# Mutating a minibinder against FliW

The target is the flagellar assembly factor FliW.

Target sequence: MITIEKKRTEGPVQSPAREGLAPEETGLELHFPAGLLGFEASQHFRLIRDEDLEPYQWMKGLDGEQAFLVIPPGFVVENYNVEISDEDQELLGLENPEDAMVLNIATWHTDETVTVNLKGPIIYNKVTSQARQVIPLNAPDLTLAHPMGN

Starting binder sequence: SSEEEILEEIIEALLEEAKDNPRLQKFVERMLKMFKKGELSARQVLSTILRHFEGNDEIAELVREFMDELKQ

Modelled complex:
Amino acid sequence: MITIEKKRTEGPVQSPAREGLAPEETGLELHFPAGLLGFEASQHFRLIRDEDLEPYQWMKGLDGEQAFLVIPPGFVVENYNVEISDEDQELLGLENPEDAMVLNIATWHTDETVTVNLKGPIIYNKVTSQARQVIPLNAPDLTLAHPMGN
Amino acid sequence: SSEEEILEEIIEALLEEAKDNPRLQKFVERMLKMFKKGELSARQVLSTILRHFEGNDEIAELVREFMDELKQ
């Protein structure tokens, strides 16, 4: 079991490289060998920046019809701690916890609210681009529909 | 294209529904922009709309009709 910790990202004014955001020009391709929960056949996704939606990014399916908005947890909460099993660590190939990058799926609702799934984070290995949507060992302490402020 | 025309019609309807909701307007406008840049397909935009607008039966029905027309 390892713990992945992400701290709140400092303000955007002097943030030339926003932490957790993919390079705009190349995009980052992620491989999910087990797919996403509820979309298990979708294994290949690309992260695409949208300057007008930052810090949200698109995670578009390359072999399906799905696209998701994702956000690094440093823009969502002060501290985000994710306890992952030895199995998830091994499947992600995480030899160093520093290689773990975290993204959370965001949902816009018709009542003007935006919620973020902190209970089922996407974790990828920044060295190999292997990714998994995991249910952390501490999932009971995490929020499924965390409300974003205005 | 036929896909672009269909999507623009749906986006216009969504913007009218969201005229008092600036956050939602921004989200909808960005989907259209991503499609026009070739970064999201029409079907990806429509499926995103369905996932985020589940509580709006009129929009969901319209989107499902257009998804059927887009034939893969």

Every structure and binding effect described here is computed, not measured.

## Round 1: Leu24→Met

Note: the binder mutation Leu24→Met is expected to strengthen the complex. In helix 2, Leu24 rests against target Thr110, whereas Met24 also reaches target Trp108 and His109. The longer, flexible side chain probably fills this surface better, outweighing a lost hydrogen bond from binder Arg23 to the backbone of target Gly149. This variant becomes the template, the design that further mutations are made on and compared with.

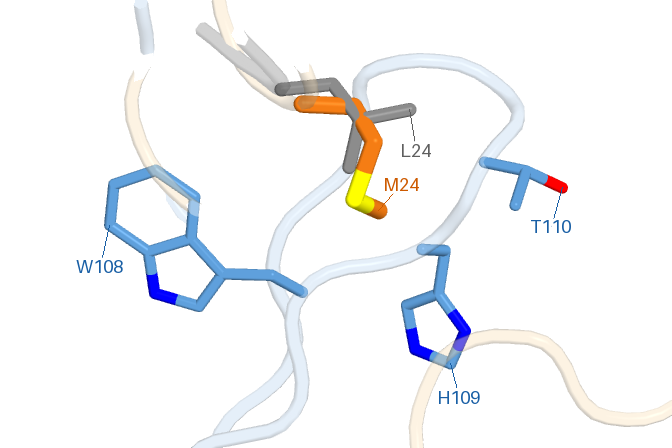
Leu24→Met, with the old side chain in gray, the new one in orange, and target Trp108, His109 and Thr110 in blue. Here and below, any dashes link polar atoms that lie close in one sampled model; the text goes by what most predictions agree on, which may be fewer bonds.

## Round 2: Lys26→His/Arg30→Glu/Gly38→Trp

In silico, the Lys26→His/Arg30→Glu/Gly38→Trp variant's affinity declines sharply relative to the template. In helix 2, His26 loses lysine's hydrogen bond to the backbone of target Asp52, and Glu30 loses arginine's salt bridges to target Asp50 and Asp52. The binder shifts, with its new loop residue Trp38 against target Asp50, Leu53 and Trp58. Charge reversal beside an acidic patch and added bulk could both contribute. The template stands.

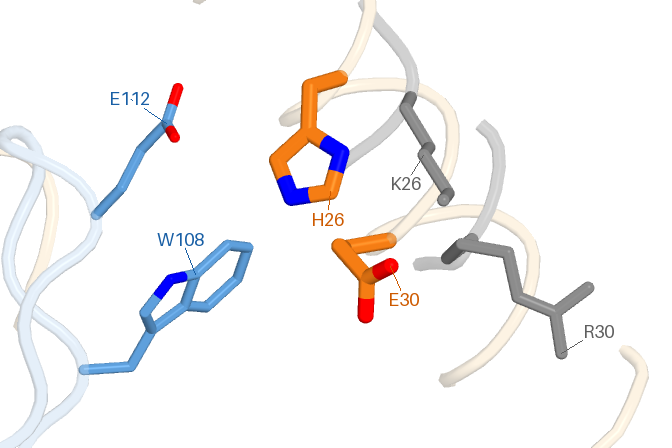
Arg30→Glu and Lys26→His near target Trp108 and Glu112, with the old binder overlaid on the new pose.

## Round 3: Glu39→Pro/Leu40→Gln/Arg51→Tyr

Glu39→Pro/Leu40→Gln/Arg51→Tyr is likely a major setback. In the template, loop residues Glu39 and Leu40 touch target Ile48 and Trp58, respectively. Arg51, in helix 3, hydrogen-bonds to target Gln66 and the Ala67 backbone and lies against Phe68. The variant cannot be placed reliably on FliW, so its contacts cannot show which change matters most. It is dropped.

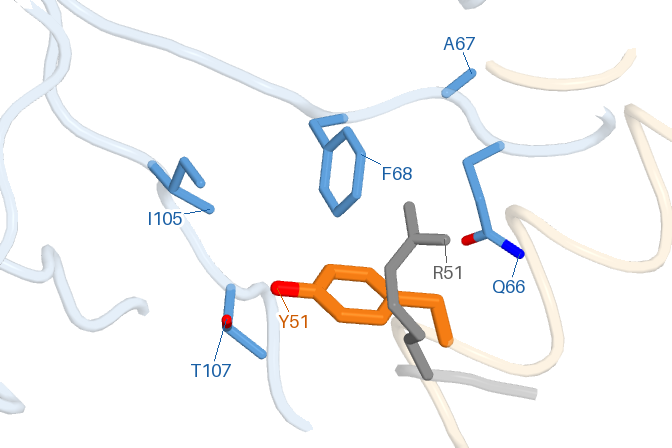
Arg51→Tyr overlaid on the earlier design's pose, near target Gln66, Ala67 and Phe68.

## Round 4: Gln44→Glu

In silico, Gln44→Glu should lower affinity for the target. Gln44, in helix 3, hydrogen-bonds to the backbones of target Gly61 and Gln66. Glutamate keeps the Gly61 bond and gains a salt bridge to target Lys60, but the Gln66 bond goes, as does the bond from the binder's Glu39 backbone to Lys60. An amide both donates and accepts hydrogen bonds, which may suit this backbone better than a carboxylate that only accepts. Gln44 stays.

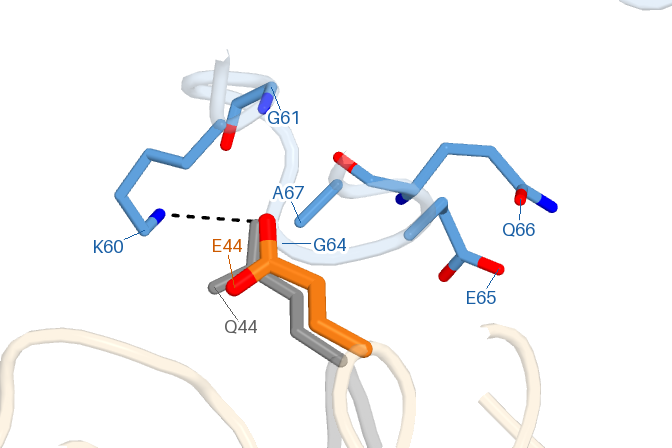
Gln44→Glu among target Lys60, Gly61, Glu65 and Gln66.

## Round 5: Phe27→Tyr

Note: Phe27→Tyr is expected to weaken the complex. From helix 2, Phe27 sits in a hydrophobic patch formed by target Trp58, Leu69 and Trp108. Tyr27 trades the Trp58 contact for target Leu53, and binder Gln44 and Ser47 lose hydrogen bonds to the target backbone. The added hydroxyl may be hard to accommodate in such nonpolar surroundings. The template is unchanged.

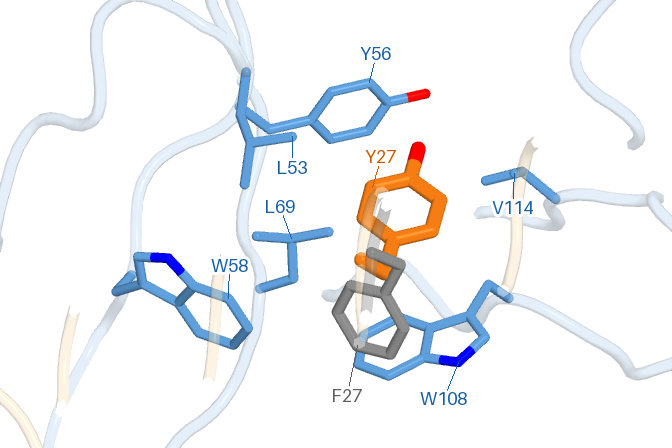
Phe27→Tyr with target Leu53, Trp58, Leu69 and Trp108.

## Round 6: Glu3→Asp/Thr48→Ala/Arg51→Gln

In silico, the Glu3→Asp/Thr48→Ala/Arg51→Gln variant's affinity falls far below the template's. Glu3, in helix 1, has no lasting target contact, but Thr48 and Arg51 in helix 3 both hydrogen-bond to the backbone of target Ala67. Removing the threonine hydroxyl and shortening the arginine could undo that attachment, although there is no dependable model of the complex to confirm it. None of these mutations is kept.

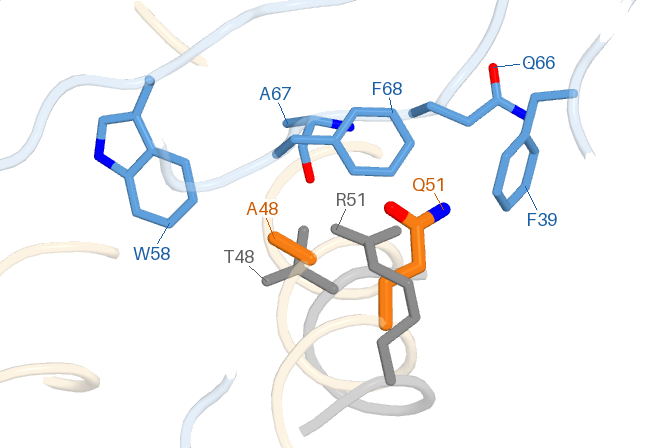
Arg51→Gln and Thr48→Ala with target Trp58, Gln66, Ala67 and Phe68.

## Round 7: Gln44→Arg

Gln44→Arg is likely a severe setback. The template's glutamine fits against target Lys60 and Glu65 while bonding to nearby backbone. With arginine, the prediction settles on no trustworthy arrangement. The side chain may be too long for the site, or its charge unwelcome beside Lys60. The template keeps Gln44.

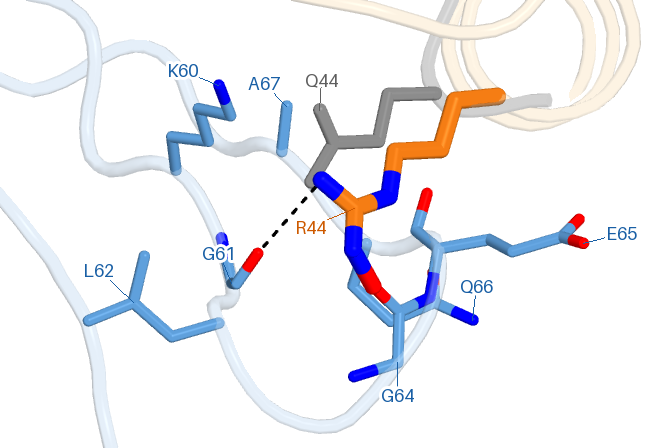
Gln44→Arg with target Lys60, Gly61, Glu65 and Gln66.

## Round 8: Leu40→Met

In silico, Leu40→Met should greatly lower affinity. Leu40, in the loop before helix 3, leans on target Trp58, while the variant's placement is too uncertain to read. Both side chains are hydrophobic, so leucine's branched shape may be what counts, either for meeting the indole ring or for organizing the binder's loop. Leu40 is retained.

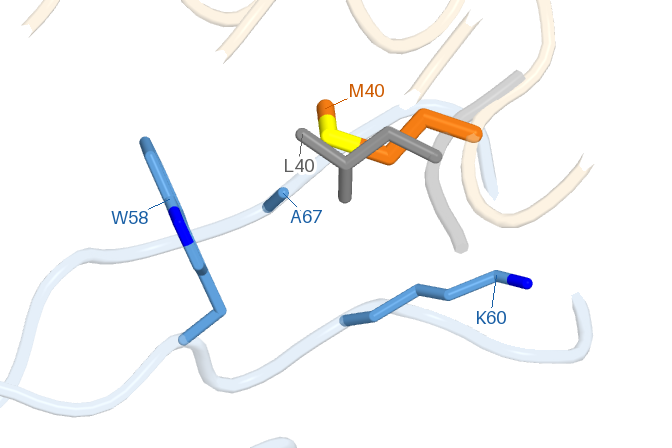
Leu40→Met with target Trp58, Lys60 and Ala67.

## Round 9: Pro22→Gly

Note: Pro22→Gly is expected to loosen the complex. Pro22, at the start of helix 2, only grazes target Glu112, and glycine makes no persistent contact, so the contacts explain little. Replacing a rigid residue with a very flexible one may leave the end of the helix less ordered. Pro22 stays.

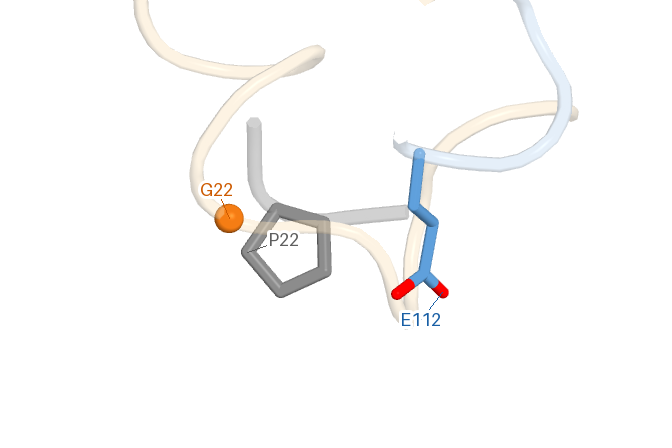
Pro22→Gly beside target Glu112.

## Round 10: Arg30→Asn

In silico, the Arg30→Asn variant's affinity improves greatly over the template. Arg30, in helix 2, forms salt bridges with target Asp50 and Asp52. Asn30 gives these up, hydrogen-bonds to target Asp50 and Trp58, and still touches Leu53. Binder Asn21 and Arg23 gain hydrogen bonds to the target, while Ser47 and Thr48 lose theirs. A short, neutral amide seems to fit here better than a long side chain, even one of complementary charge. Asn30 joins Met24 in the template.

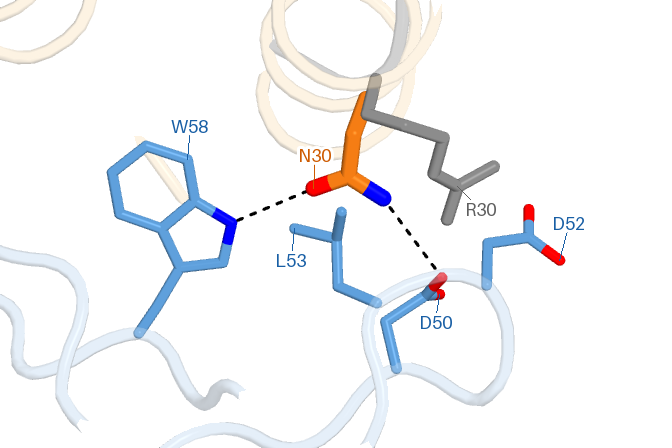
Arg30→Asn with target Asp50, Asp52, Leu53 and Trp58.

## Round 11: Asn21→Ser

Asn21→Ser is likely a step back. From the loop before helix 2, Asn21 hydrogen-bonds to the backbones of target His109 and Thr110. Ser21 bonds to the backbone of target Glu112 instead, and binder Arg23 loses its own bond there. Serine is perhaps too short to span this target turn as the amide does. The template keeps Asn21.

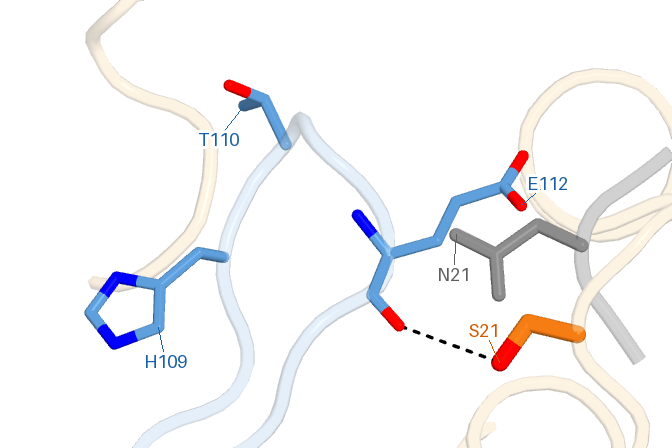
Asn21→Ser with target His109, Thr110 and Glu112.

## Round 12: Lys26→Arg/Phe27→Asn/Lys33→Glu

In silico, Lys26→Arg/Phe27→Asn/Lys33→Glu should reduce affinity. All three sit in helix 2. Arg26 loses the hydrogen bond to the backbone of target Asp52, and Asn27 brings a polar group into the hydrophobic patch while losing target Trp58. Glu33 replaces lysine's salt bridges to target Asp50 and Asp52 with a nearby negative charge. Any of these could hurt, and none is carried forward.

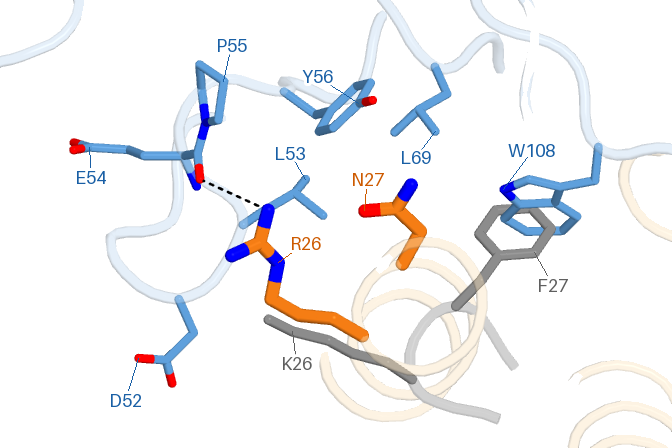
Phe27→Asn and Lys26→Arg with target Asp52, Leu53, Leu69 and Trp108.

## Round 13: Gln44→Thr

Note: Gln44→Thr is expected to weaken the complex. In the current template, Gln44 hydrogen-bonds to the backbones of target Gly61, Gly64 and Gln66. Thr44 touches target Glu65, Gln66 and Ala67 but makes none of those bonds, presumably because its hydroxyl lacks the reach. The variant is set aside.

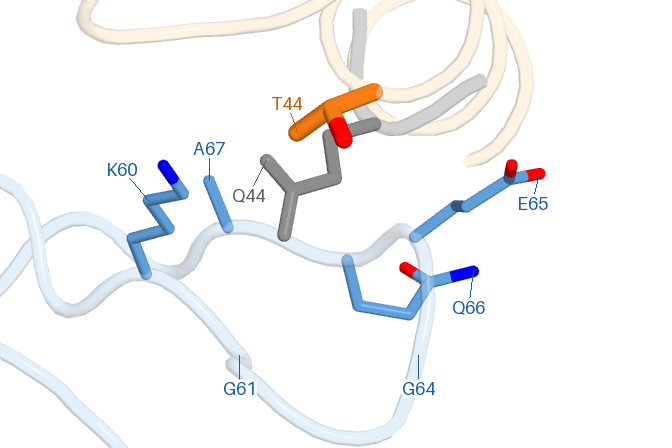
Gln44→Thr with target Gly61, Gly64, Glu65, Gln66 and Ala67.

## Round 14: Lys33→Val/Gln44→Asp/Ile59→Ala

In silico, the Lys33→Val/Gln44→Asp/Ile59→Ala variant's affinity drops steeply from the template's. Val33 forfeits the salt bridges to target Asp50 and Asp52. Asp44 pairs with target Lys60 and keeps the Gln66 backbone bond, but loses those to Gly61 and Gly64. Position 59, in helix 4, has no stable target contact with either residue, so any effect there may act through the binder's fold. The causes cannot be separated, and the template stands.

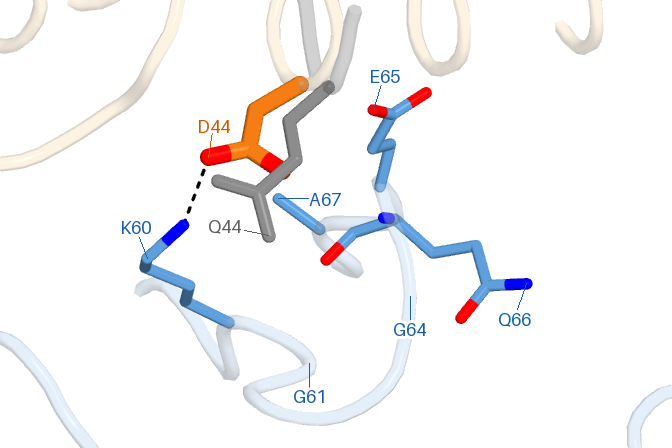
Gln44→Asp with target Lys60, Gly61, Gly64 and Gln66.

## Round 15: Glu3→Asp/Phe27→Leu/Ser47→Asn

Glu3→Asp/Phe27→Leu/Ser47→Asn is likely an improvement. Leu27 preserves phenylalanine's contacts with target Trp58, Leu69 and Trp108. In helix 3, Ser47 only brushes target Glu65 and Gln66, whereas Asn47 hydrogen-bonds to the Glu65 backbone and rests on Gln66. Binder Thr48 regains its bond to the backbone of target Ala67, and Asp3 stays off the interface. Firmer anchoring of helix 3 is plausible, but no single mutation can take the credit. All three enter the template.

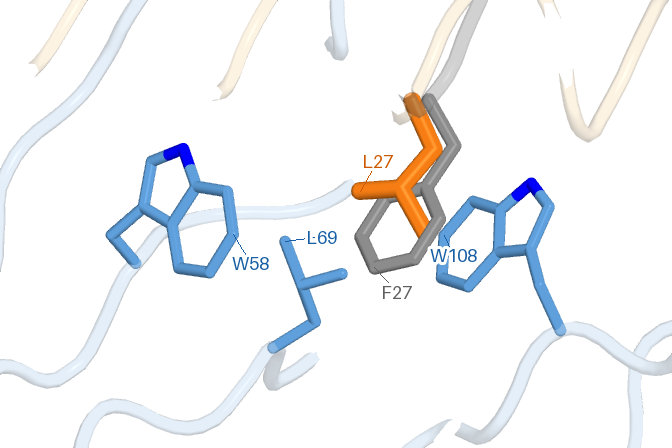
Phe27→Leu with target Trp58, Leu69 and Trp108.

## Round 16: Met24→Ala

In silico, Met24→Ala should lower affinity drastically. Met24 covers target Trp108, His109 and Thr110, while alanine holds none of them. Binder Lys26 now touches target Trp108, apparently without making up the loss. Together with round 1, this suggests that position 24 rewards nonpolar reach. Met24 stays.

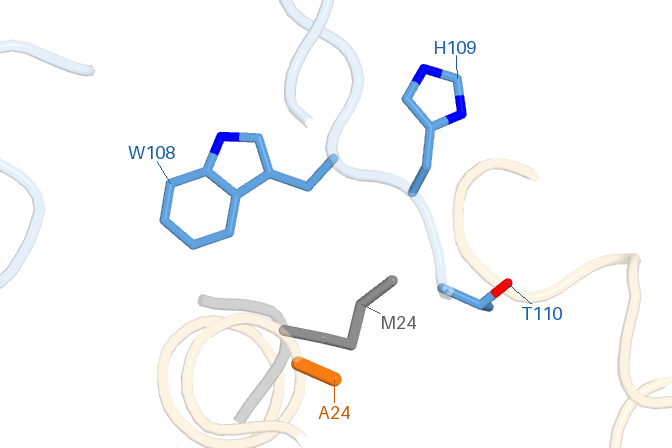
Met24→Ala with target Trp108, His109 and Thr110.

## Round 17: Arg23→Val/Asn30→Phe/Arg51→Ile

Note: Arg23→Val/Asn30→Phe/Arg51→Ile is expected to weaken the complex severely. In the template, Arg23 of helix 2 hydrogen-bonds to the backbones of target Glu112 and Gly149. Binder Asn30 bonds to target Asp50 and Trp58, and binder Arg51 to target Gln66 and Ala67. The nonpolar replacements cannot make these side-chain bonds, which may be why no credible bound arrangement emerges. The template is unchanged.

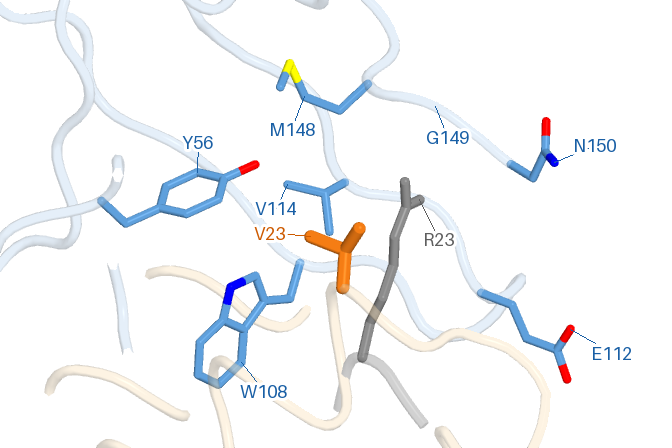
Arg23→Val with target Trp108, Glu112, Val114, Gly149 and Asn150.

## The final design: Glu3→Asp/Leu24→Met/Phe27→Leu/Arg30→Asn/Ser47→Asn

The best design is the template from round 15. It is predicted to bind far better than the starting binder, and its interface is modelled with confidence.

Final binder sequence: SSDEEILEEIIEALLEEAKDNPRMQKLVENMLKMFKKGELSARQVLNTILRHFEGNDEIAELVREFMDELKQ

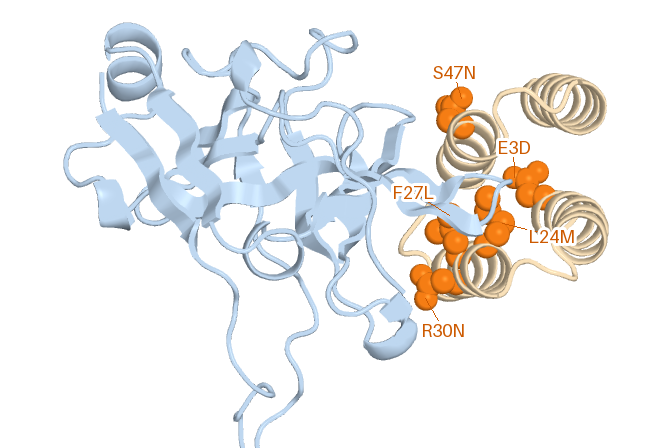
The final complex, with FliW in pale blue, the binder in pale orange, and the side chains that differ from the start as orange spheres.

## What FliW wants from a binder

The predictions favor nonpolar cover over target Trp58, Leu69 and Trp108. On the binder, that means a long methionine at 24, leucine or phenylalanine at 27, and a branched leucine at 40. Binder Met31, Met34 and His52 also touch these tryptophans, though their importance is untested.

Around this patch, the predictions favor neutral amides of suitable length. Binder Asn30, linking target Asp50 and Trp58, gives the largest predicted gain. Binder Asn21 and Gln44 bond to target backbone and outperform every replacement tried. Evidence for the other polar positions comes only from combined mutations. It is consistent with keeping binder Arg23, Lys26, Asn47, Thr48 and Arg51 for their bonds to target backbone, and Lys33 opposite target Asp50 and Asp52.

The predictions disfavor a small side chain at binder position 24, polar groups at 27, methionine at 40, glycine at 22, and a charged or shortened residue at 44. Acidic residues at 30 or 33 are also suspect. A salt bridge alone is a poor guide on this target: at both 30 and 44, a well-placed neutral amide is predicted to do better.